# Editing a nanobody against a mayfly C-type lectin domain

The target is a C-type lectin domain-containing protein from the mayfly Cloeon dipterum, and the sequence here may be just one domain of it. The binding site combines several strands with neighbouring loops, exposing tyrosines among acidic and basic side chains.

Target sequence: MRILLVALFLGIVSADADTNLIVSQLAKKLQCEPNPLNLTTLANGKKYFFSAFEVDWYEARRFCESNKMQLAAPKTVEELALFFEETKKVTSPEASWWVWAMAASAGGRESGEFWWGDGEVLAQNSALWSGGDPNDAKKGKNVCVYVNNQANEKLRDYSCAEIQRFICQLPEYCY

Starting nanobody (VHH): QVQLVESGGGLVQPGRSLRLSCAASGYDFEDYRMAWYRQAPGKQRELVASIKGDGITGYADSVKGRFTISRDNGKNTVYLQMNSLKPEDTAVYYCNVASPRYWGQGTQVTVSS

Modelled complex:
Amino acid sequence: MRILLVALFLGIVSADADTNLIVSQLAKKLQCEPNPLNLTTLANGKKYFFSAFEVDWYEARRFCESNKMQLAAPKTVEELALFFEETKKVTSPEASWWVWAMAASAGGRESGEFWWGDGEVLAQNSALWSGGDPNDAKKGKNVCVYVNNQANEKLRDYSCAEIQRFICQLPEYCY
Amino acid sequence: QVQLVESGGGLVQPGRSLRLSCAASGYDFEDYRMAWYRQAPGKQRELVASIKGDGITGYADSVKGRFTISRDNGKNTVYLQMNSLKPEDTAVYYCNVASPRYWGQGTQVTVSS
């Protein structure tokens, strides 16, 4: 009886394409809507949380994840431009936002290669970098990626331990 | 163990300049942004300028174009060059590190004829 009940449950979940579609739609609704944060929709149709408070990069990542989001990964020049248009509405002189990329130090060597949080490489010669960046590689220290409301519509790197605002986004599967 | 020591305040006439310095010790200076705040009598402390170790700066609107923040990571020192001073710039100026949060004891700047 217990083996049959487990088989029926697994069979029901995998019974046919219509059932799998309904389960997929319900899972998406449970994970993507409603979100407890006050989200901003940008011109790309994506929903973001632009924090008004500051934490280090690790706390920022945890905050996004605890709210069914992830740190934002602005992988295109177009997305960075949208972020700059939104962030320049903030007039505070201390307004920078963490994004979902970093370079981890390993074995005491300099932080070298940057990755997005999904494991895609952020190349050092990417057009996304501000001129002269990345340039904060340090032996034995992690370096994290941010955007700023007053500089330009480009990525910059700095100590992951600094407190900054941050941007969360809904996961890609929510669209 | 964090120490922030300001210097360079004083009494000056309107239109003149002053340069404030803040010597920092007891933490990894270049990993954290530094700031200057000011507090006029009867007012709340307000942010004047900030600077990260990578050189990114920010300024309050009331001081843009007149004040310049800078830092020397080799000397663990932050500066505030204050040009074209006005009577409304009169305040105690404080050096600050945002995290860990520490304040200097402040330096008086008085702009009066």
């Amino acid at each position: 009886m217990r083996i049959l009940l487990v088989a029926l449950f697994l069979g029901i979940v995998s019974a046919d394409a219509d059932t799998n579609l309904i389960v997929s739609q319900l899972a998406k609704k449970l994970q993507c809507e409603p979100n407890p944060l006050n989200l901003t929709t940008l011109a790309n149709g994506k929903k973001y949380f632009f924090s008004a408070f500051e934490v280090d990069w690790y706390e920022a990542r945890r905050f996004c994840e605890s709210n069914k989001m992830q740190l934002a990964a602005p992988k295109t020049v177009e997305e960075l431009a949208l972020f700059f248009e939104e962030t320049k509405k903030v007039t505070s002189p201390e307004a920078s936002w963490w994004v979902w990329a970093m370079a981890a130090s390993a074995g005491g060597r300099e932080s070298g290669e940057f990755w997005w949080g999904d494991g895609e490489v952020l190349a050092q010669n990417s057009a996304l970098w501000s001129g002269g960046d990345p340039n904060d590689a340090k032996k034995g220290k992690n370096v994290c990626v941010y955007v700023n409301n007053q500089a330009n519509e480009k990525l910059r790197d700095y100590s992951c331990a600094e407190i900054q605002r941050f941007i969360c986004q809904l996961p890609e599967y929510c669209y | 163990q964090v120490q922030l020591v300001e210097s360079g305040g004083g009494l000056v006439q309107p239109g003149r300049s002053l340069r404030l310095s803040c010597a920092a010790s007891g933490y990894d200076f270049e990993d954290y942004r530094m700031a200057w705040y000011r507090q006029a009598p009867g007012k709340q402390r307000e942010l004047v300028a900030s600077i990260k170790g990578d050189g990114i700066t920010g300024y309050a609107d009331s001081v843009k174009g007149r004040f310049t923040i800078s830092r020397d990571n080799g000397k663990n020192t932050v500066y505030l060059q204050m040009n074209s001073l006005k009577p409304e710039d009169t305040a105690v100026y404080y050096c600050n590190v945002a995290s860990p949060r520490y304040w200097g004891q402040g330096t008086q700047v008085t702009v009066s004829s």

Residues are numbered sequentially along each chain, not by an antibody scheme. All structures, and all verdicts on whether an edit helps, hurts or preserves binding, are computed rather than measured. Each step edits the nanobody and is compared with the current lead, the best design up to that point.

## CDR1 and CDR3

Step 1. If we introduce Arg33Lys in CDR1, what we see is much looser predicted binding. Arg33 forms a salt bridge with target Glu54 and hydrogen bonds to target Glu162 and the Ile163 backbone. Lysine keeps the bridge and adds another to target Glu94, but loses the hydrogen bonds, while nanobody Tyr32 lets go of target Tyr158 and Ala161. Charge alone seems insufficient: arginine's flat guanidinium group can serve several partners at once.

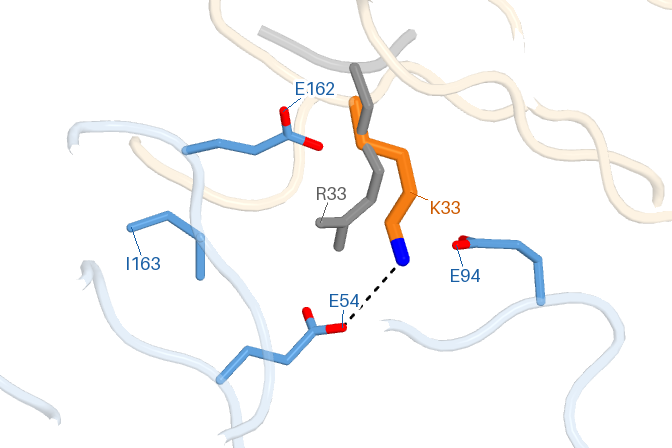
Arg33Lys beside target Glu54, Glu94, Glu162 and Ile163, with the old side chain gray, the new one orange and target residues blue. Here and below, any dashes link polar atoms that lie close in one sampled model; the text follows the consensus of the predictions, so the two can differ.

Step 2. The predicted effect of Tyr32Ile on binding is a large reduction. This CDR1 tyrosine rests against target Ala161, and its backbone hydrogen-bonds to target Tyr158. With isoleucine, the nanobody cannot be placed reliably. The aromatic ring may support the loop in a way a branched chain cannot.

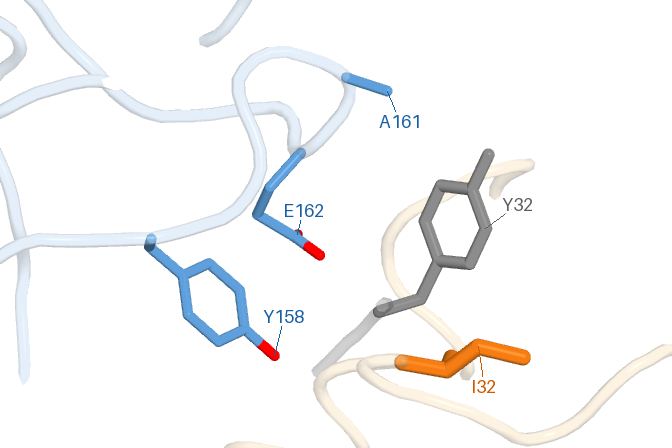
Tyr32Ile with target Tyr158, Ala161 and Glu162.

Step 3. When Pro100Tyr is introduced in CDR3, the modelled complex is tighter. Neither residue touches the target consistently, but neighbouring Ser99 gains hydrogen bonds to target Glu162 and the Ile163 backbone. Removing proline's backbone constraint plausibly lets the loop settle closer. This becomes the current lead.

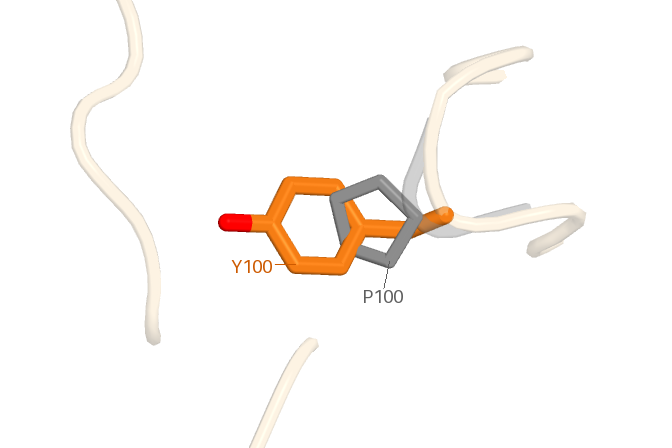
Pro100Tyr, with no target residue close enough to draw.

Step 4. Here's what Glu30Leu in CDR1 does to this binder: it lowers predicted affinity. The backbone hydrogen bond to target Tyr158 survives, so the listed contacts don't explain the drop. Glu30 does pair with target Lys138 in the starting model, so leucine may forfeit a useful attraction.

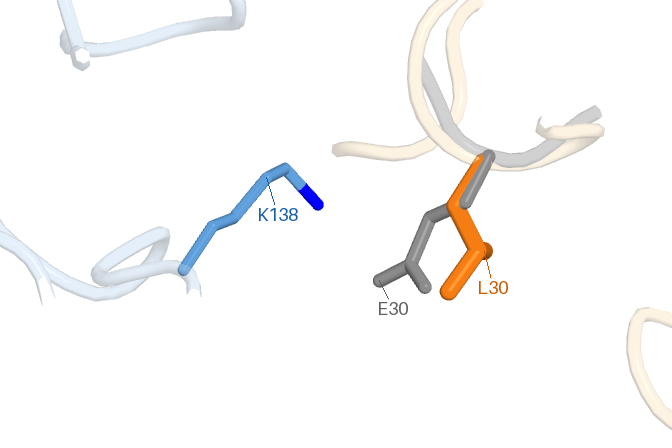
Glu30Leu with target Lys138.

## CDR2 and the surface facing it

Step 5. With Ser50Asp, we see far looser predicted binding. Ser50 only grazes target Glu94, and the aspartate variant has no trustworthy docked structure. The spot may be too cramped for anything larger, and a carboxylate beside a glutamate could add repulsion.

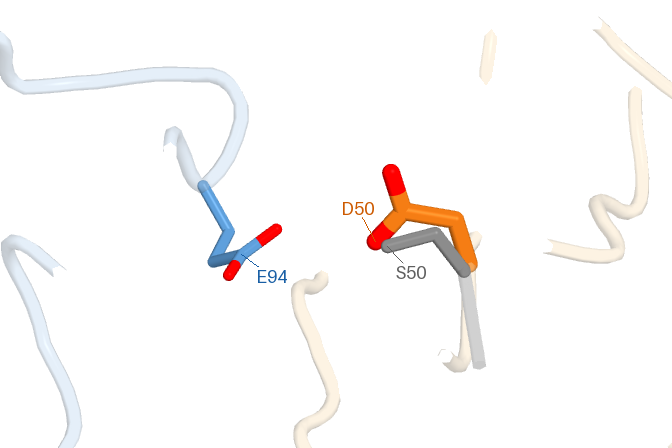
Ser50Asp with target Glu94.

Step 6. The computed effect of Lys52Ile is a steep reduction in binding. Lys52 lies along target Tyr158 and hydrogen-bonds to target Ser96 and Gln164. Isoleucine leaves the binding geometry uncertain, probably because it lacks both the reach and the amino tip.

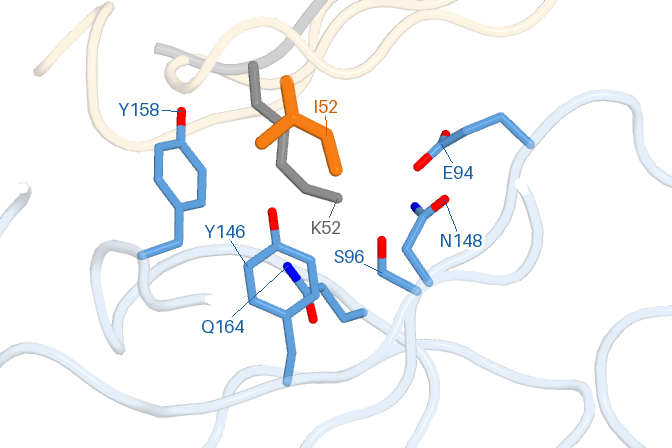
Lys52Ile with target Glu94, Ser96, Tyr146, Tyr158 and Gln164.

Step 7. When Ile56Gly is introduced, the predicted complex is weaker. Ile56 leans against target Arg156, whereas glycine makes no lasting contact. A side chain seems necessary to cover this patch.

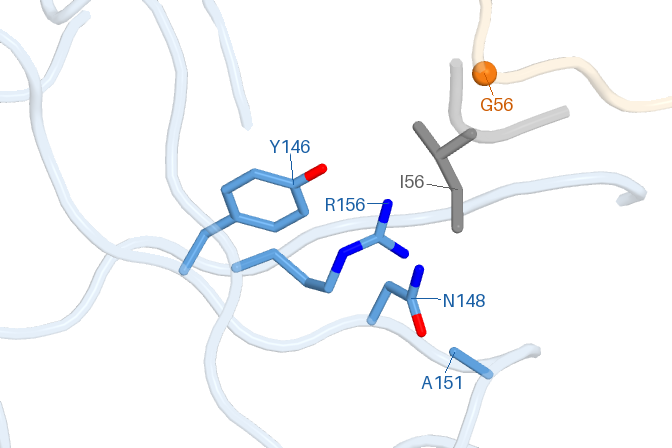
Ile56Gly with target Tyr146, Asn148 and Arg156.

Step 8. Tyr59Phe leaves predicted affinity about unchanged. Both rings just brush target Pro93, suggesting that the hydroxyl contributes little. The current lead keeps its tyrosine.

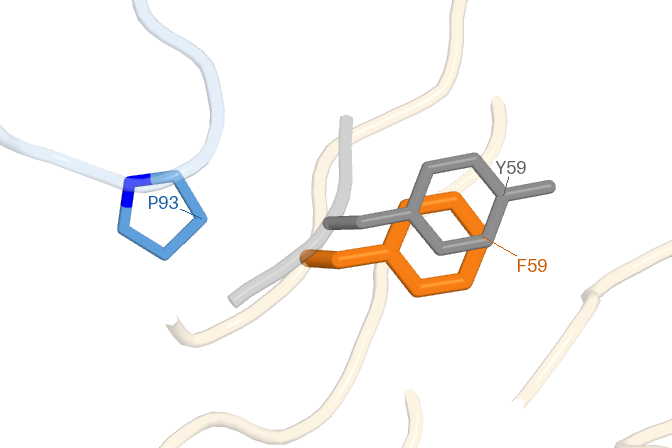
Tyr59Phe with target Pro93.

## CDR1 and CDR2 around the target's Tyr158

Step 9. If we introduce Tyr32Arg, predicted binding is much looser. Arginine retains the backbone bond to target Tyr158 and the contact with Ala161, but loses the contact Tyr32 now makes with Glu162. Nanobody Arg33 and Ser99 also lose their hydrogen bonds to the target's Ile163 backbone. As with isoleucine, the missing ring seems to matter beyond its own position.

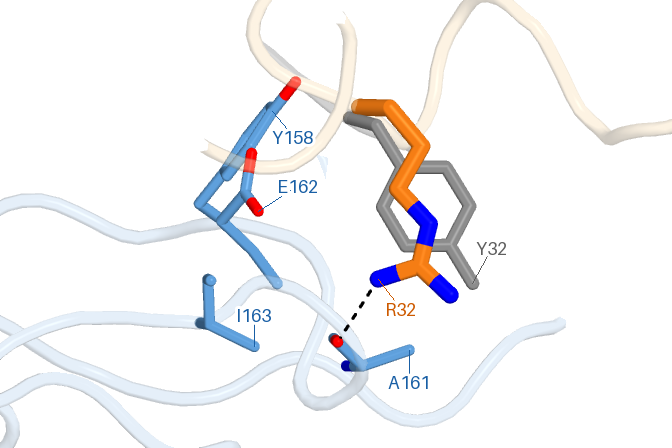
Tyr32Arg with target Tyr158, Ala161, Glu162 and Ile163.

Step 10. The predicted effect of Asp54Arg in CDR2 is neutral. Asp54 hydrogen-bonds to target Tyr146 and touches Tyr158, but sits near the like-charged target Asp136. Arginine has no stable contacts, so relief from repulsion may offset the lost interactions. The edit is not kept.

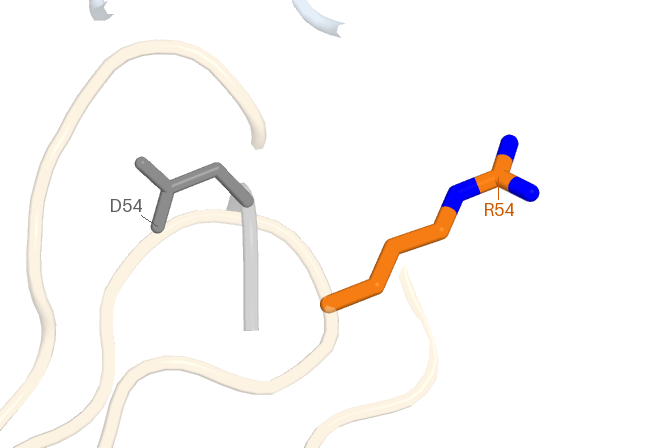
Asp54Arg, with the old binder laid onto the new pose and no target residue close enough to draw.

Step 11. When Lys52Arg is introduced, the modelled complex is far weaker. The charge is conserved, yet no dependable arrangement replaces lysine's contacts with target Ser96, Tyr158 and Gln164. The site apparently suits a slender chain with a compact charged tip, which neither arginine nor isoleucine offers.

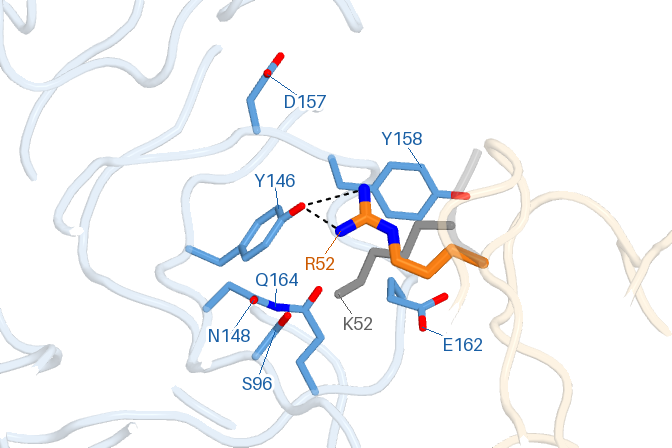
Lys52Arg with target Ser96, Tyr146, Tyr158, Glu162 and Gln164.

Step 12. Here's what Ser50Tyr does: it sharply lowers predicted affinity. Serine's light touch on target Glu94 gives way to a complex that cannot be modelled with confidence. Since a neutral ring fares badly too, limited room is a likelier common cause than charge.

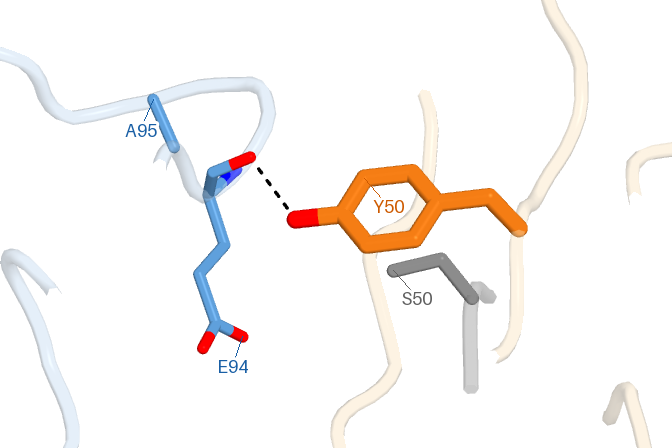
Ser50Tyr with target Glu94 and Ala95.

## The target's 161–163 loop and the CDR2 edge

Step 13. With Ser99Gly in CDR3, we see much looser predicted binding. Ser99 hydrogen-bonds to target Glu162 and the Ile163 backbone, and also nestles against Ile163. Glycine holds none of these contacts. The position probably needs a side chain that can engage this target loop, and glycine may also make CDR3 floppier.

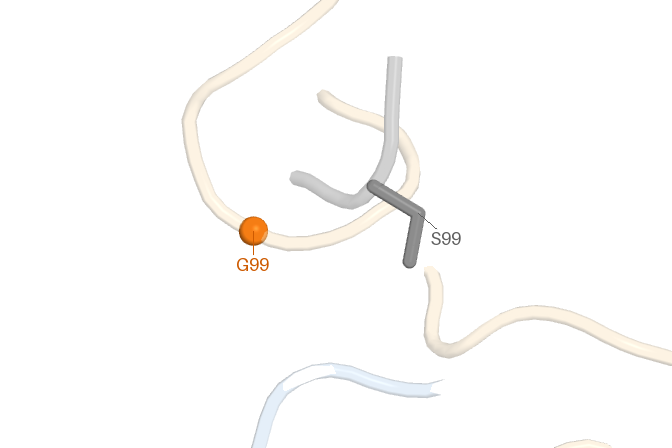
Ser99Gly, with the old binder laid onto the new pose and no target residue close enough to draw.

Step 14. The predicted effect of Tyr59Val in CDR2 is an improvement. Valine skims target Pro93 just as tyrosine does, so the contacts offer no explanation. Given the neutral phenylalanine result, shedding the ring may matter more than shedding the hydroxyl. The edit joins Pro100Tyr in the current lead.

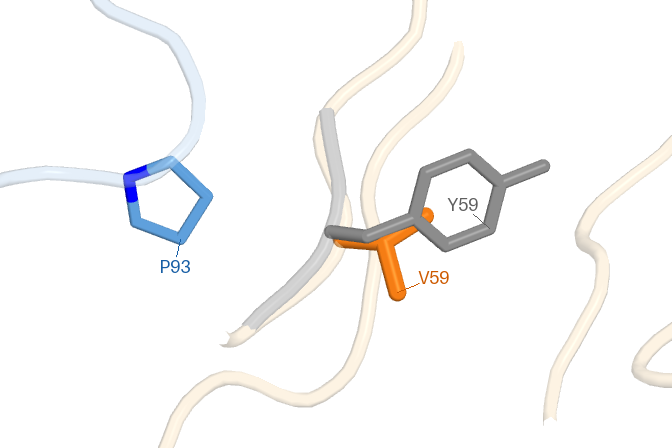
Tyr59Val with target Pro93.

Step 15. When Arg33Tyr is introduced in CDR1, the computed complex is far weaker. Arginine's links to target Glu54, Glu162 and Ile163 give way to an unreliable placement. Tyrosine lacks the charge, and like lysine it lacks the guanidinium group that seems to tie these residues together.

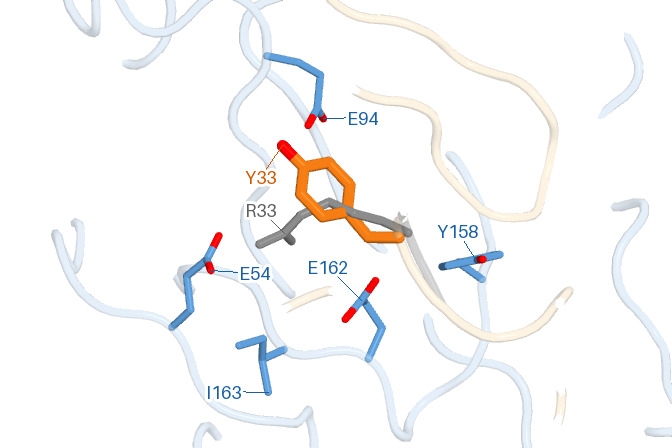
Arg33Tyr, with the variant laid onto the earlier design's pose, beside target Glu54, Glu94, Glu162 and Ile163.

Step 16. Here's what Ser99Arg in CDR3 does: it raises predicted affinity. Serine's hydrogen bonds to target Glu162 and Ile163 are exchanged for a bond to the backbone of target Ala161. Those particular serine bonds thus look replaceable, provided the new residue still grips the loop. A positive charge near Glu162 may also help, although Arg99 forms no salt bridge. The edit is carried forward.

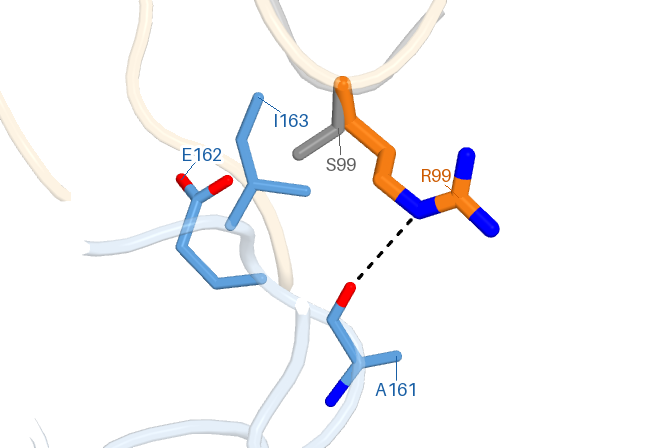
Ser99Arg with target Ala161, Glu162 and Ile163.

Step 17. If we introduce Ile56Thr in CDR2, predicted binding holds steady. Ile56 now sits against target Glu94 and Arg156. Threonine keeps the Glu94 contact and hydrogen-bonds to target Tyr146 and Arg156, apparently an even trade of nonpolar contact for polar bonds. The current lead keeps isoleucine.

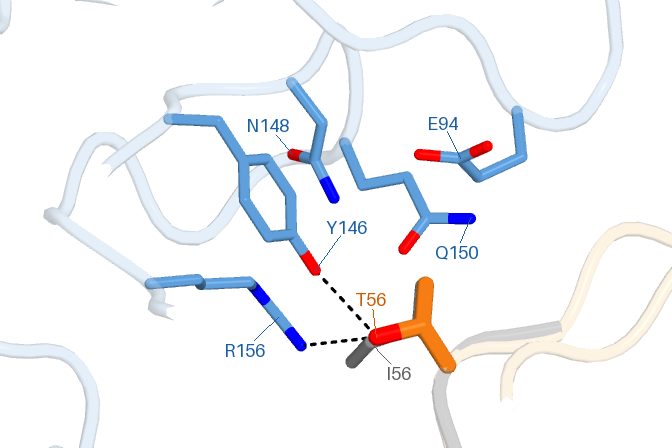
Ile56Thr with target Glu94, Tyr146 and Arg156.

## What this target wants from a binder

The best design is Tyr59Val+Ser99Arg+Pro100Tyr. It is predicted to bind far better than the starting nanobody, and its interface is modelled with confidence.

Final sequence: QVQLVESGGGLVQPGRSLRLSCAASGYDFEDYRMAWYRQAPGKQRELVASIKGDGITGVADSVKGRFTISRDNGKNTVYLQMNSLKPEDTAVYYCNVARYRYWGQGTQVTVSS

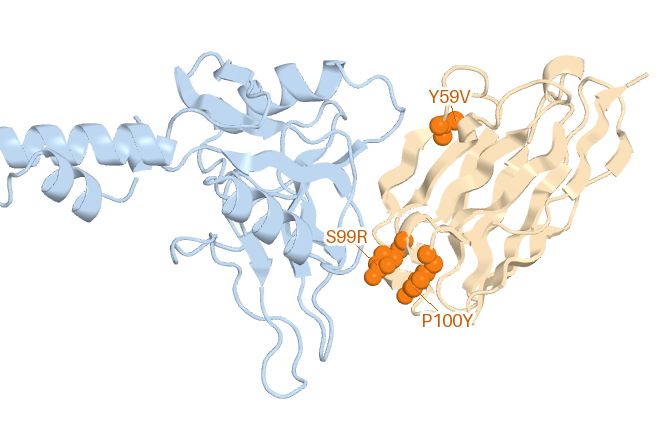
The whole final complex, with the target pale blue, the nanobody pale orange and side chains that differ from the start as orange spheres.

The predictions favor a core of nanobody Tyr32, Arg33 and Lys52. Tyr32 lays its ring against target Ala161 and Glu162, Arg33 links target Glu54, Glu162 and the Ile163 backbone, and Lys52 reaches past target Tyr158 to Glu94, Ser96 and Gln164. Backbone groups in CDR1 and CDR2 also hydrogen-bond to target Tyr158.

Around that core, the models favor an acidic CDR1 facing target Lys138 and Lys141, though of Asp28, Glu30 and Asp31 only Glu30 was tested. On the nanobody, they also favor a small serine at 50, isoleucine or threonine at 56, valine over an aromatic ring at 59, arginine at 99 and tyrosine over proline at 100. Position 54 accepts aspartate or arginine.

The predictions argue against enlarging Ser50, making Glu30 hydrophobic, replacing Tyr32, or putting glycine at 56 or 99. They also warn against treating lysine and arginine as interchangeable: at both 33 and 52, the swap keeps the charge and still costs much of the predicted binding.